# A nanobody against Thermoplasma elongation factor 1-beta

A phenylalanine in a loop, flanked by an isoleucine and a leucine, marks this site on Thermoplasma elongation factor 1-beta. Nothing was tested at the bench: all structures and binding effects are a model's predictions.

Target: MADVLVSFKLLPSDSDVDTSVMESEVKEKLNGVCKINNIEEKDIGFGLKYIHLEVIVEDKEGEVDRIEKVLSMVKGVGEINTENVSLI

Starting nanobody: EVQLVESGGGLVQPGGSLRLSCAASGSDILPLFEAWYRQAPGKGRELVAGINIYGIITYADSVKGRFTISRDNAKNTLYLQMNSLRPEDTAVYYCAFNVYVYTIGQFGNYWGQGTLVTVSS

Co-folded model of the target and the binder:
């Protein structure tokens, strides 16, 4: 099966979460779980930031859900929005 | 589609009060920032008050202590209580929502049509 590129937007759980720390925690938690294609902090404005995350996983049932579950366990991660799923 | 409808504008004398409402309807959204803006004749649109997803509130200096922003998430309604109104508060007031729209996976910025507030003796 081909690999899949999956994109996420990760919003902090509250206003006092440091997004640079959250980014480091995401990298650490995904180590050995999947390959990170890109991770960067984005500014929405209004005092709000989010993390744009792209990962590469196998194109098989349940892989996106597995990654979402891992992300939900990262301290400071609140809303997780899965957006693009692309074959590569 | 996301629709915002303002109400509560009108003519009031200086020192009076008005309460603006903004009812949101339409698509499944995550509101990130909900705000009131105003535009006086011959001027640009300016932020009056805003509240973000975490409940952090911002007011323009010119309205602090006189205006109160609030929201009722159960009714999808944003409010602006305007007290001690002055002639310089005369403007068209707009509500605006910056949101994440789940159905298209994108951020969006939506505006109401505006409600006129006139403060005149």
């Amino acid at each position: 099966m081909a690999d899949v590129l999956v994109s996420f937007k990760l919003l902090p759980s509250d206003s006092d979460v440091d997004t640079s720390v959250m980014e480091s925690e995401v990298k650490e938690k995904l180590n050995g779980v999947c390959k990170i294609n890109n991770i960067e902090e984005k500014d929405i404005g209004f005092g709000l930031k989010y993390i744009h995350l792209e990962v590469i996983v196998e194109d098989k049932e349940g892989e996106v859900d597995r990654i979402e579950k891992v992300l939900s366990m990262v301290k400071g991660v609140g809303e997780i929005n899965t957006e693009n799923v692309s074959l590569i | 589609e996301v629709q915002l409808v303002e109400s509560g504008g009108g003519l009031v004398q200086p020192g009076g009060s008005l309460r603006l409402s903004c009812a949101a309807s339409g698509s499944d959204i995550l509101p990130l920032f909900e705000a009131w803006y105003r535009q006086a004749p011959g001027k640009g649109r300016e932020l009056v008050a805003g509240i973000n997803i975490y409940g952090i509130i911002t007011y323009a200096d010119s309205v602090k202590g006189r205006f109160t922003i609030s929201r009722d998430n159960a009714k999808n309604t944003l409010y602006l209580q305007m007290n001690s109104l002055r002639p310089e508060d005369t403007a068209v007031y707009y509500c605006a929502f910056n949101v994440y729209v789940y159905t298209i996976g994108q951020f969006g910025n939506y505006w109401g049509q505006g409600t006129l507030v006139t403060v005149s003796s």

Numbering is sequential along each chain, not by an antibody scheme. Initially, the binder's CDR1 touched target I44, F46 and E79, and CDR2 met L48 and the P12–S15 loop. CDR3 reached F46 and the strand residues K9, I44, Y50, E79, N81 and E83. Replacements are always in the binder, and each mutant was built from and compared with the best design so far.

## L30Y, L32M, F33S and I56V

This mutant was a far poorer predicted binder than the start. In CDR1, L30, L32 and F33 had rested on target E79, I44 and F46, while I56 in CDR2 grazed S15. No reliable pose emerged, so the loss could not be traced to one replacement.

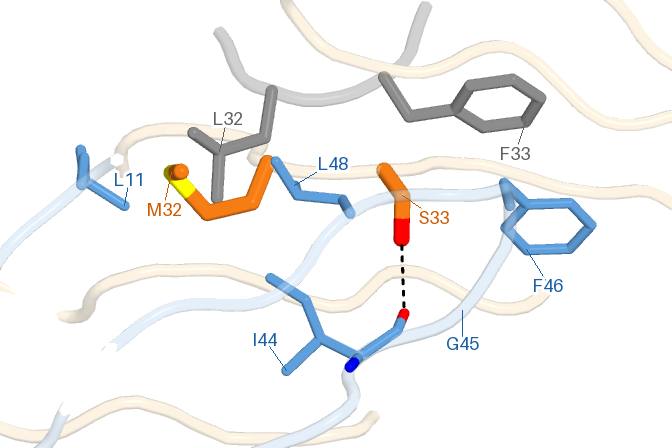
L32M and F33S near target I44, F46 and L48, with old side chains gray, new ones orange and target residues blue. Throughout, dashed lines are the polar contacts of just the one model drawn; the text counts only contacts that most of the models share.

## F33L and Y100R

These replacements were predicted to impair binding. They removed the aromatic rings lying on target F46 and N81, the latter belonging to a CDR3 tyrosine hydrogen-bonded to E83. The mutant's pose was too uncertain to explain the result.

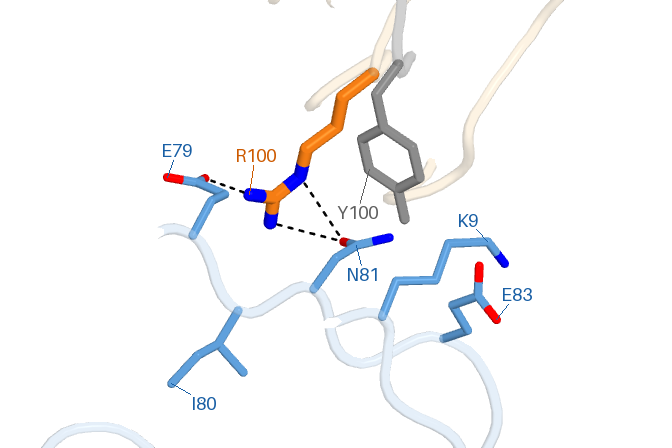
Y100R near target K9, N81 and E83.

## Y54H

Y54H was expected to be a much weaker binder. The CDR2 tyrosine had nestled against target P12, D14, S15 and L48 and hydrogen-bonded to the P12 backbone. The smaller histidine may not span that space, although it gave no dependable pose.

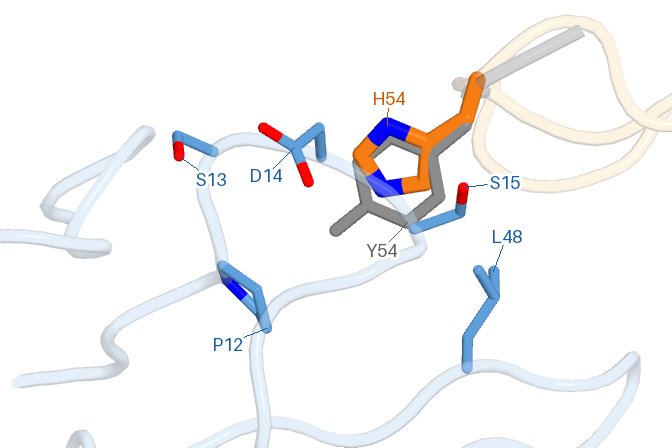
Y54H, overlaid on the earlier design's pose, near target P12, D14, S15 and L48.

## I53M and T58F

This CDR2 pair was predicted to improve binding and was carried forward. M53 lay on target L48 as isoleucine had, while F58 reached F46, which threonine had not. The new aromatic pairing plausibly helped, even though binder L32 left I44 and N98 left F46.

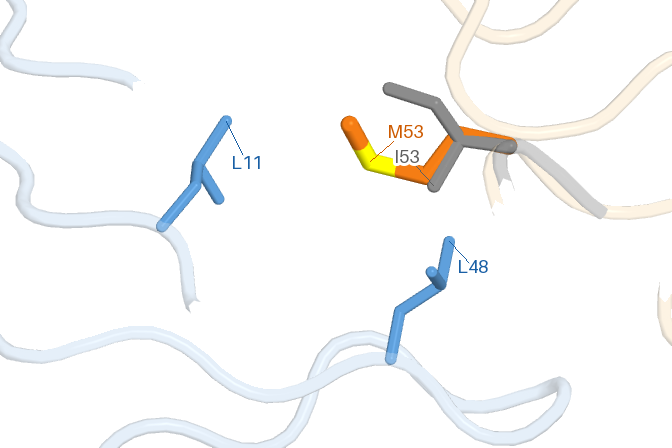
I53M near target L11 and L48.

## Y100L

Y100L was expected to be a much stronger binder and became the best design so far. In its parent, tyrosine packed only against target N81, whereas leucine also met K9, perhaps fitting better along the lysine's hydrocarbon stem. Binder G105 gained a backbone hydrogen bond to K9 and N98 returned to F46, though Y102 lost its bond to E79.

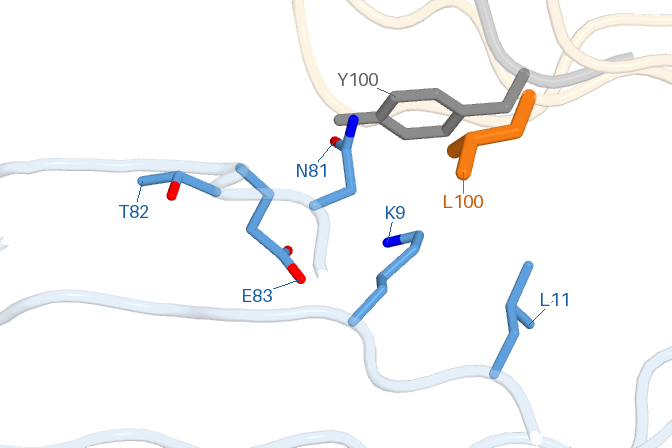
Y100L near target K9, N81 and E83.

## N52S and F58S

The double serine mutant was a poorer predicted binder. N52 in CDR2 had hydrogen-bonded to the target's F46 backbone and leaned on L48, but S52 only brushed L48. S58 fell short of F46, and binder M53 slipped off L48. Both side chains were probably too short.

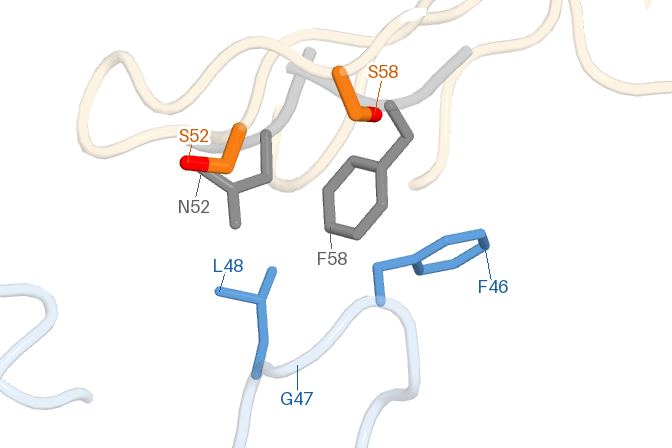
N52S and F58S near target F46, G47 and L48.

## L100H and G105Y

Together, these CDR3 replacements were predicted to impair binding severely. H100 lost target K9 and scarcely reached N81, and position 105 lost its backbone bond to K9. Binder F107 also left I44 and Y50, and N98 left F46, suggesting that the whole loop had been unseated.

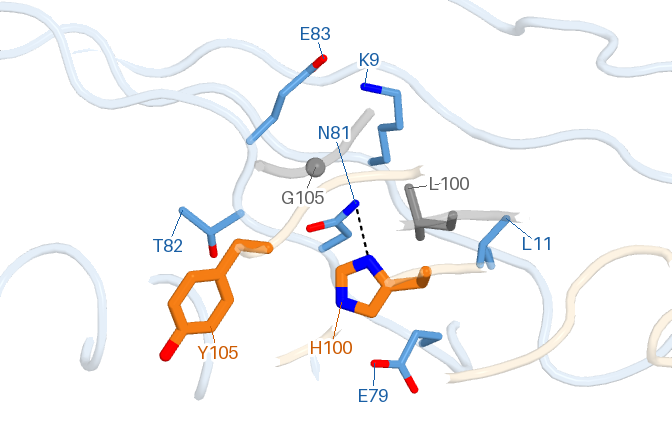
L100H and G105Y near target K9, N81 and E83.

## L30Y and N52H

This mutant was expected to be a far weaker binder. Y30 kept target E79 and added L11, but H52 lost the F46 backbone bond and the L48 contact, and binder F58 came off F46. New contacts from binder Y54 to S13 and Y102 to E79 apparently could not compensate.

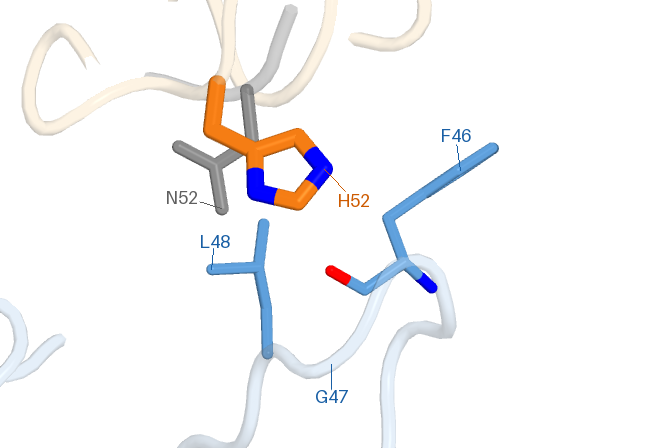
N52H near target F46, G47 and L48.

## D28G, I57L, N98L and G105S

This set gave a better predicted binder and joined I53M, T58F and Y100L in the best design so far. Positions 28 and 57 had no lasting target contact before or after. L98 offered target F46 a nonpolar partner in place of an amide. S105 kept the backbone bond to K9, added a hydrogen bond to N81 and lay against E83, while binder I56 settled on S15. Either CDR3 replacement could explain the gain.

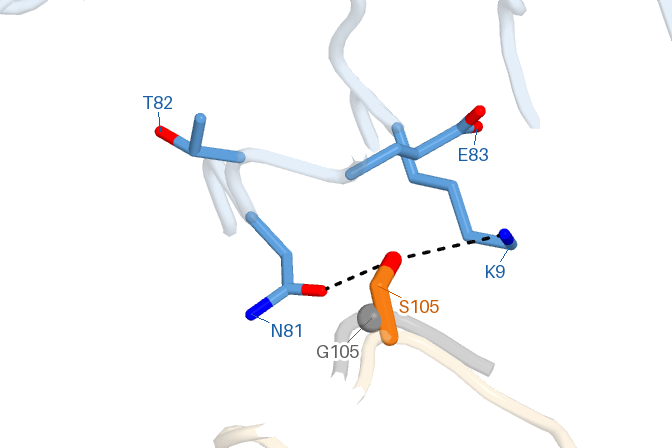
G105S near target K9, N81 and E83.

## M53I, F58T, L100Y and S105G

Restoring these starting residues was predicted to impair binding greatly. M53 had by now covered target L11 and L48, whereas I53 only skimmed L48. T58 missed F46, and G105 lost the bonds to K9 and N81. Y100 still touched both, but binder L98 left F46 and Y102 lost a backbone bond to N81, so the damage was widespread.

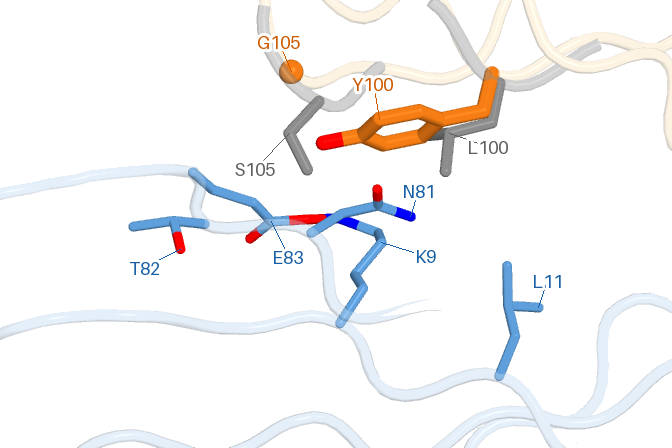
L100Y and S105G near target K9, N81 and E83.

## N109D

N109D left predicted binding about the same and was not kept. Neither side chain at this CDR3 position engaged the target steadily, which probably explains why the charge mattered little.

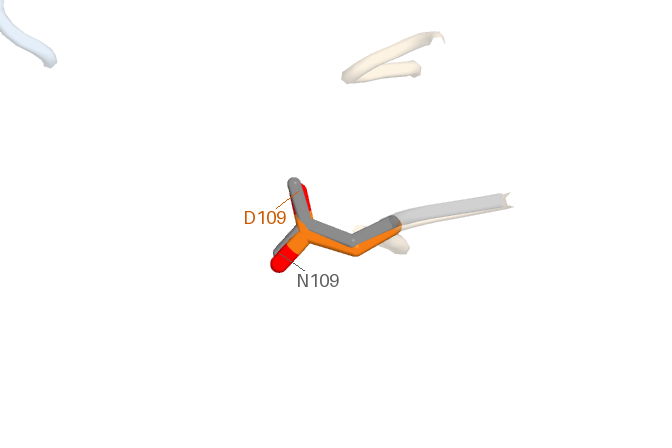
N109D, with no target residue close enough to draw.

## Y54V

Y54V was expected to be a weaker binder. Valine still touched target D14, S15 and L48, and binder L32 regained I44, but both the packing and the hydrogen bond at P12 disappeared. As with histidine, a smaller side chain seemed unable to do tyrosine's job.

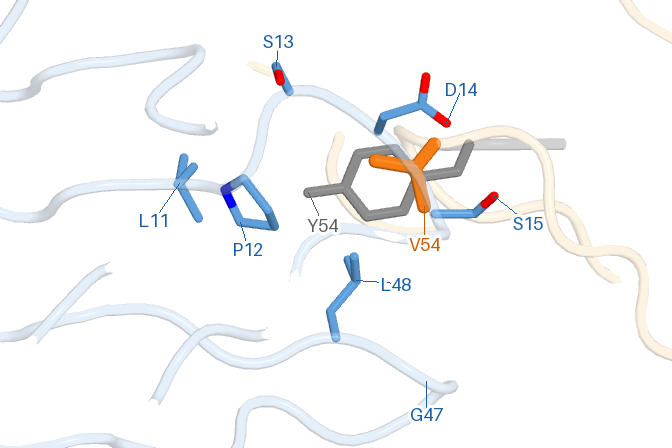
Y54V near target P12, D14, S15 and L48.

## I29V and I56K

This mutant was predicted to bind about as well as its parent and was set aside. Position 29 in CDR1 stayed clear of the target. K56 gave up isoleucine's contact with target S15, suggesting that it contributed little.

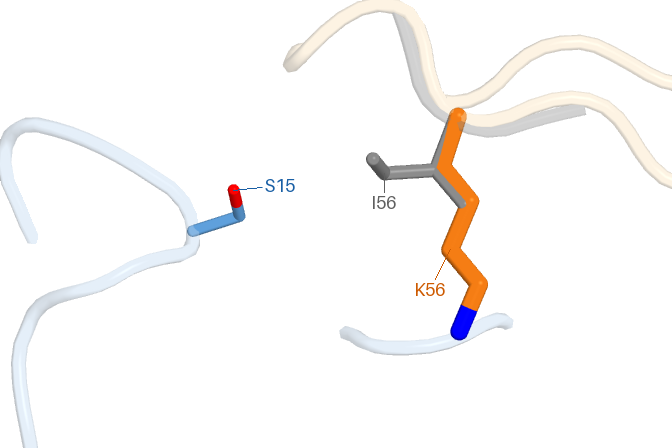
I56K near target S15.

## L32F, F58N, L100Y and F107D

The combination was a much poorer predicted binder. L32 had only grazed the target, but F58 had covered target F46, L100 had met K9 and N81, and F107 had lain across K9, I44 and Y50. Trading aromatic rings for polar groups may have been costly, but no trustworthy pose showed it.

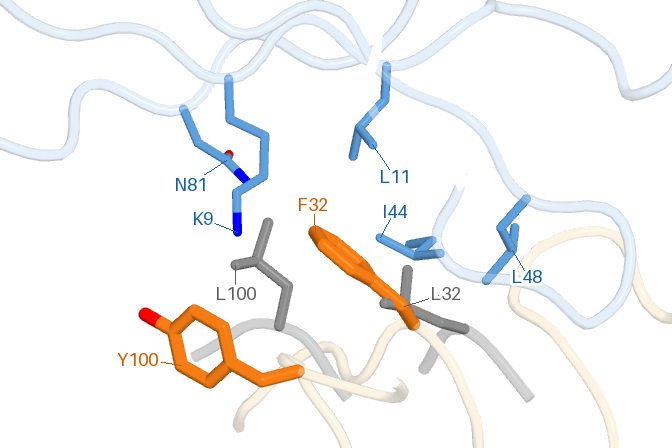
L32F and L100Y near target K9, I44, L48 and N81.

## Q106E

Q106E made little difference to predicted binding and was not adopted. Although it lies between binder S105 and F107, both at the interface, neither glutamine nor glutamate held a target contact.

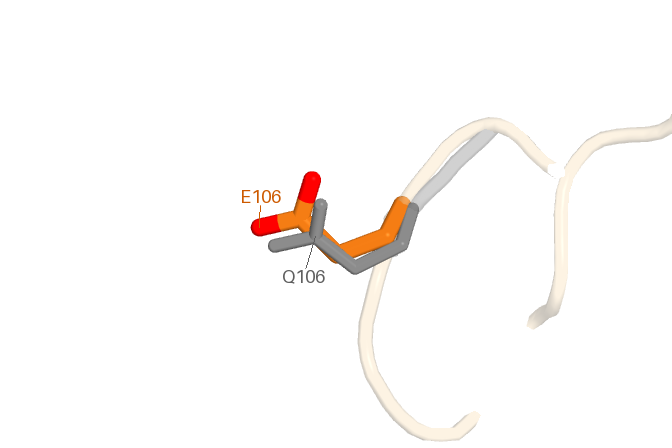
Q106E, with no target residue near enough to show.

## S105Y

S105Y was predicted to impair binding. Tyrosine kept the backbone bond to target K9 and spread over N81, T82 and E83, but lacked serine's hydrogen bond to N81. Binder M53 left L11, L98 left F46, and Y102 lost its backbone bond to N81. The bulky ring may have shifted the binder.

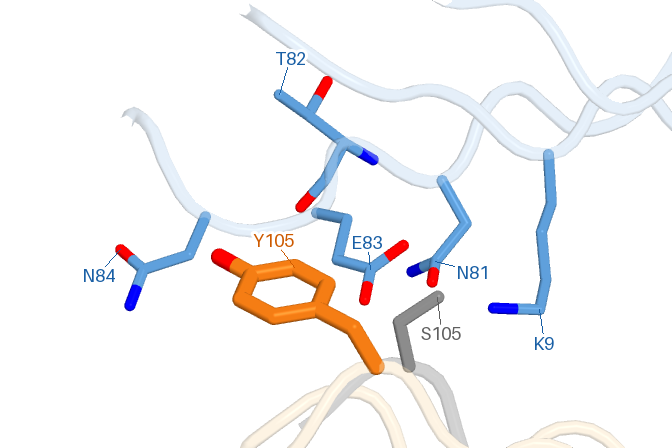
S105Y near target K9, N81, T82 and E83.

## Y102F and S105Y

This mutant was expected to be a much weaker binder. Y105 made the same contacts as it had alone, while F102 merely brushed target E79 and N81. Binder M53, I56 and L98 lost L11, S15 and F46, respectively. The steeper drop than with S105Y alone suggested a role for the Y102 hydroxyl, which the contacts did not explain.

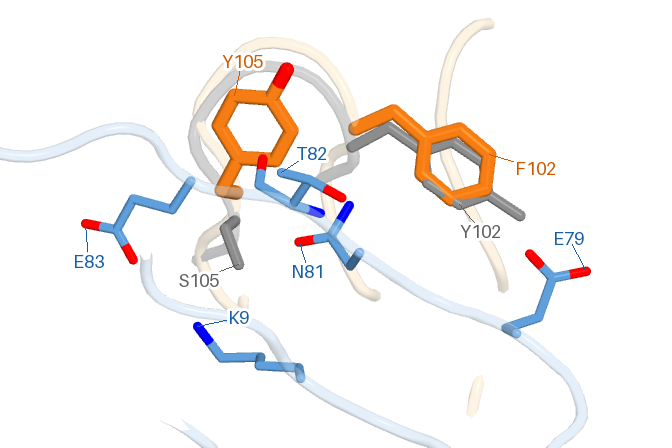
Y102F and S105Y near target K9, E79, N81 and E83.

## Y54K

Y54K was a far poorer predicted binder. Lysine hydrogen-bonded to the target's P12 and S13 backbone and lay along S13, D14 and S15, but no longer packed against P12 or L48. Binder M53 lost L11, although L32 regained I44. Extra hydrogen bonding apparently could not substitute for the broad tyrosine ring.

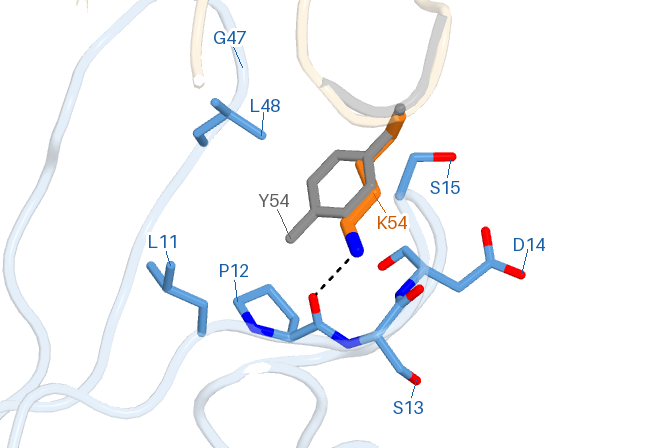
Y54K near target P12, S13, D14, S15 and L48.

## The final design

The best design overall carried D28G, I53M, I57L, T58F, N98L, Y100L and G105S. It was expected to be a far stronger binder than the start, and its interface was modelled with confidence.

Final nanobody: EVQLVESGGGLVQPGGSLRLSCAASGSGILPLFEAWYRQAPGKGRELVAGINMYGILFYADSVKGRFTISRDNAKNTLYLQMNSLRPEDTAVYYCAFLVLVYTISQFGNYWGQGTLVTVSS

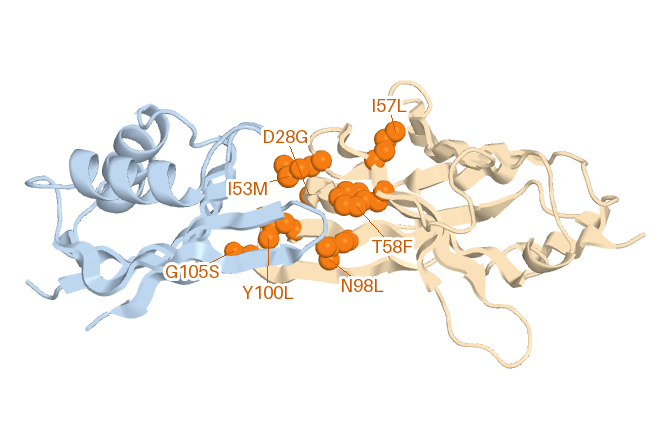
The final complex, with the target pale blue, the binder pale orange and side chains that differ from the start as orange spheres.

## What this target wants from a binder

The predictions favor nonpolar cover for the target's hydrophobic patch: binder F33, F58 and L98 around F46, M53 on L11 and L48, and F107 across K9, I44 and Y50. They also favor N52, which bonds to the F46 backbone. These positions were only changed in groups, so their individual value is uncertain.

Single replacements give firmer guidance. The predictions favor tyrosine at binder position 54, between the target's P12 loop and L48, and leucine over tyrosine at 100, against K9 and N81. At 105 they favor a small serine bonding to K9 and N81, with Y102 retained nearby.

They argue against histidine, valine or lysine at 54, tyrosine at 105, and combinations that put small polar residues at 33, 58 or 107. The replacements tried at 29, 56, 106 and 109 had little predicted effect.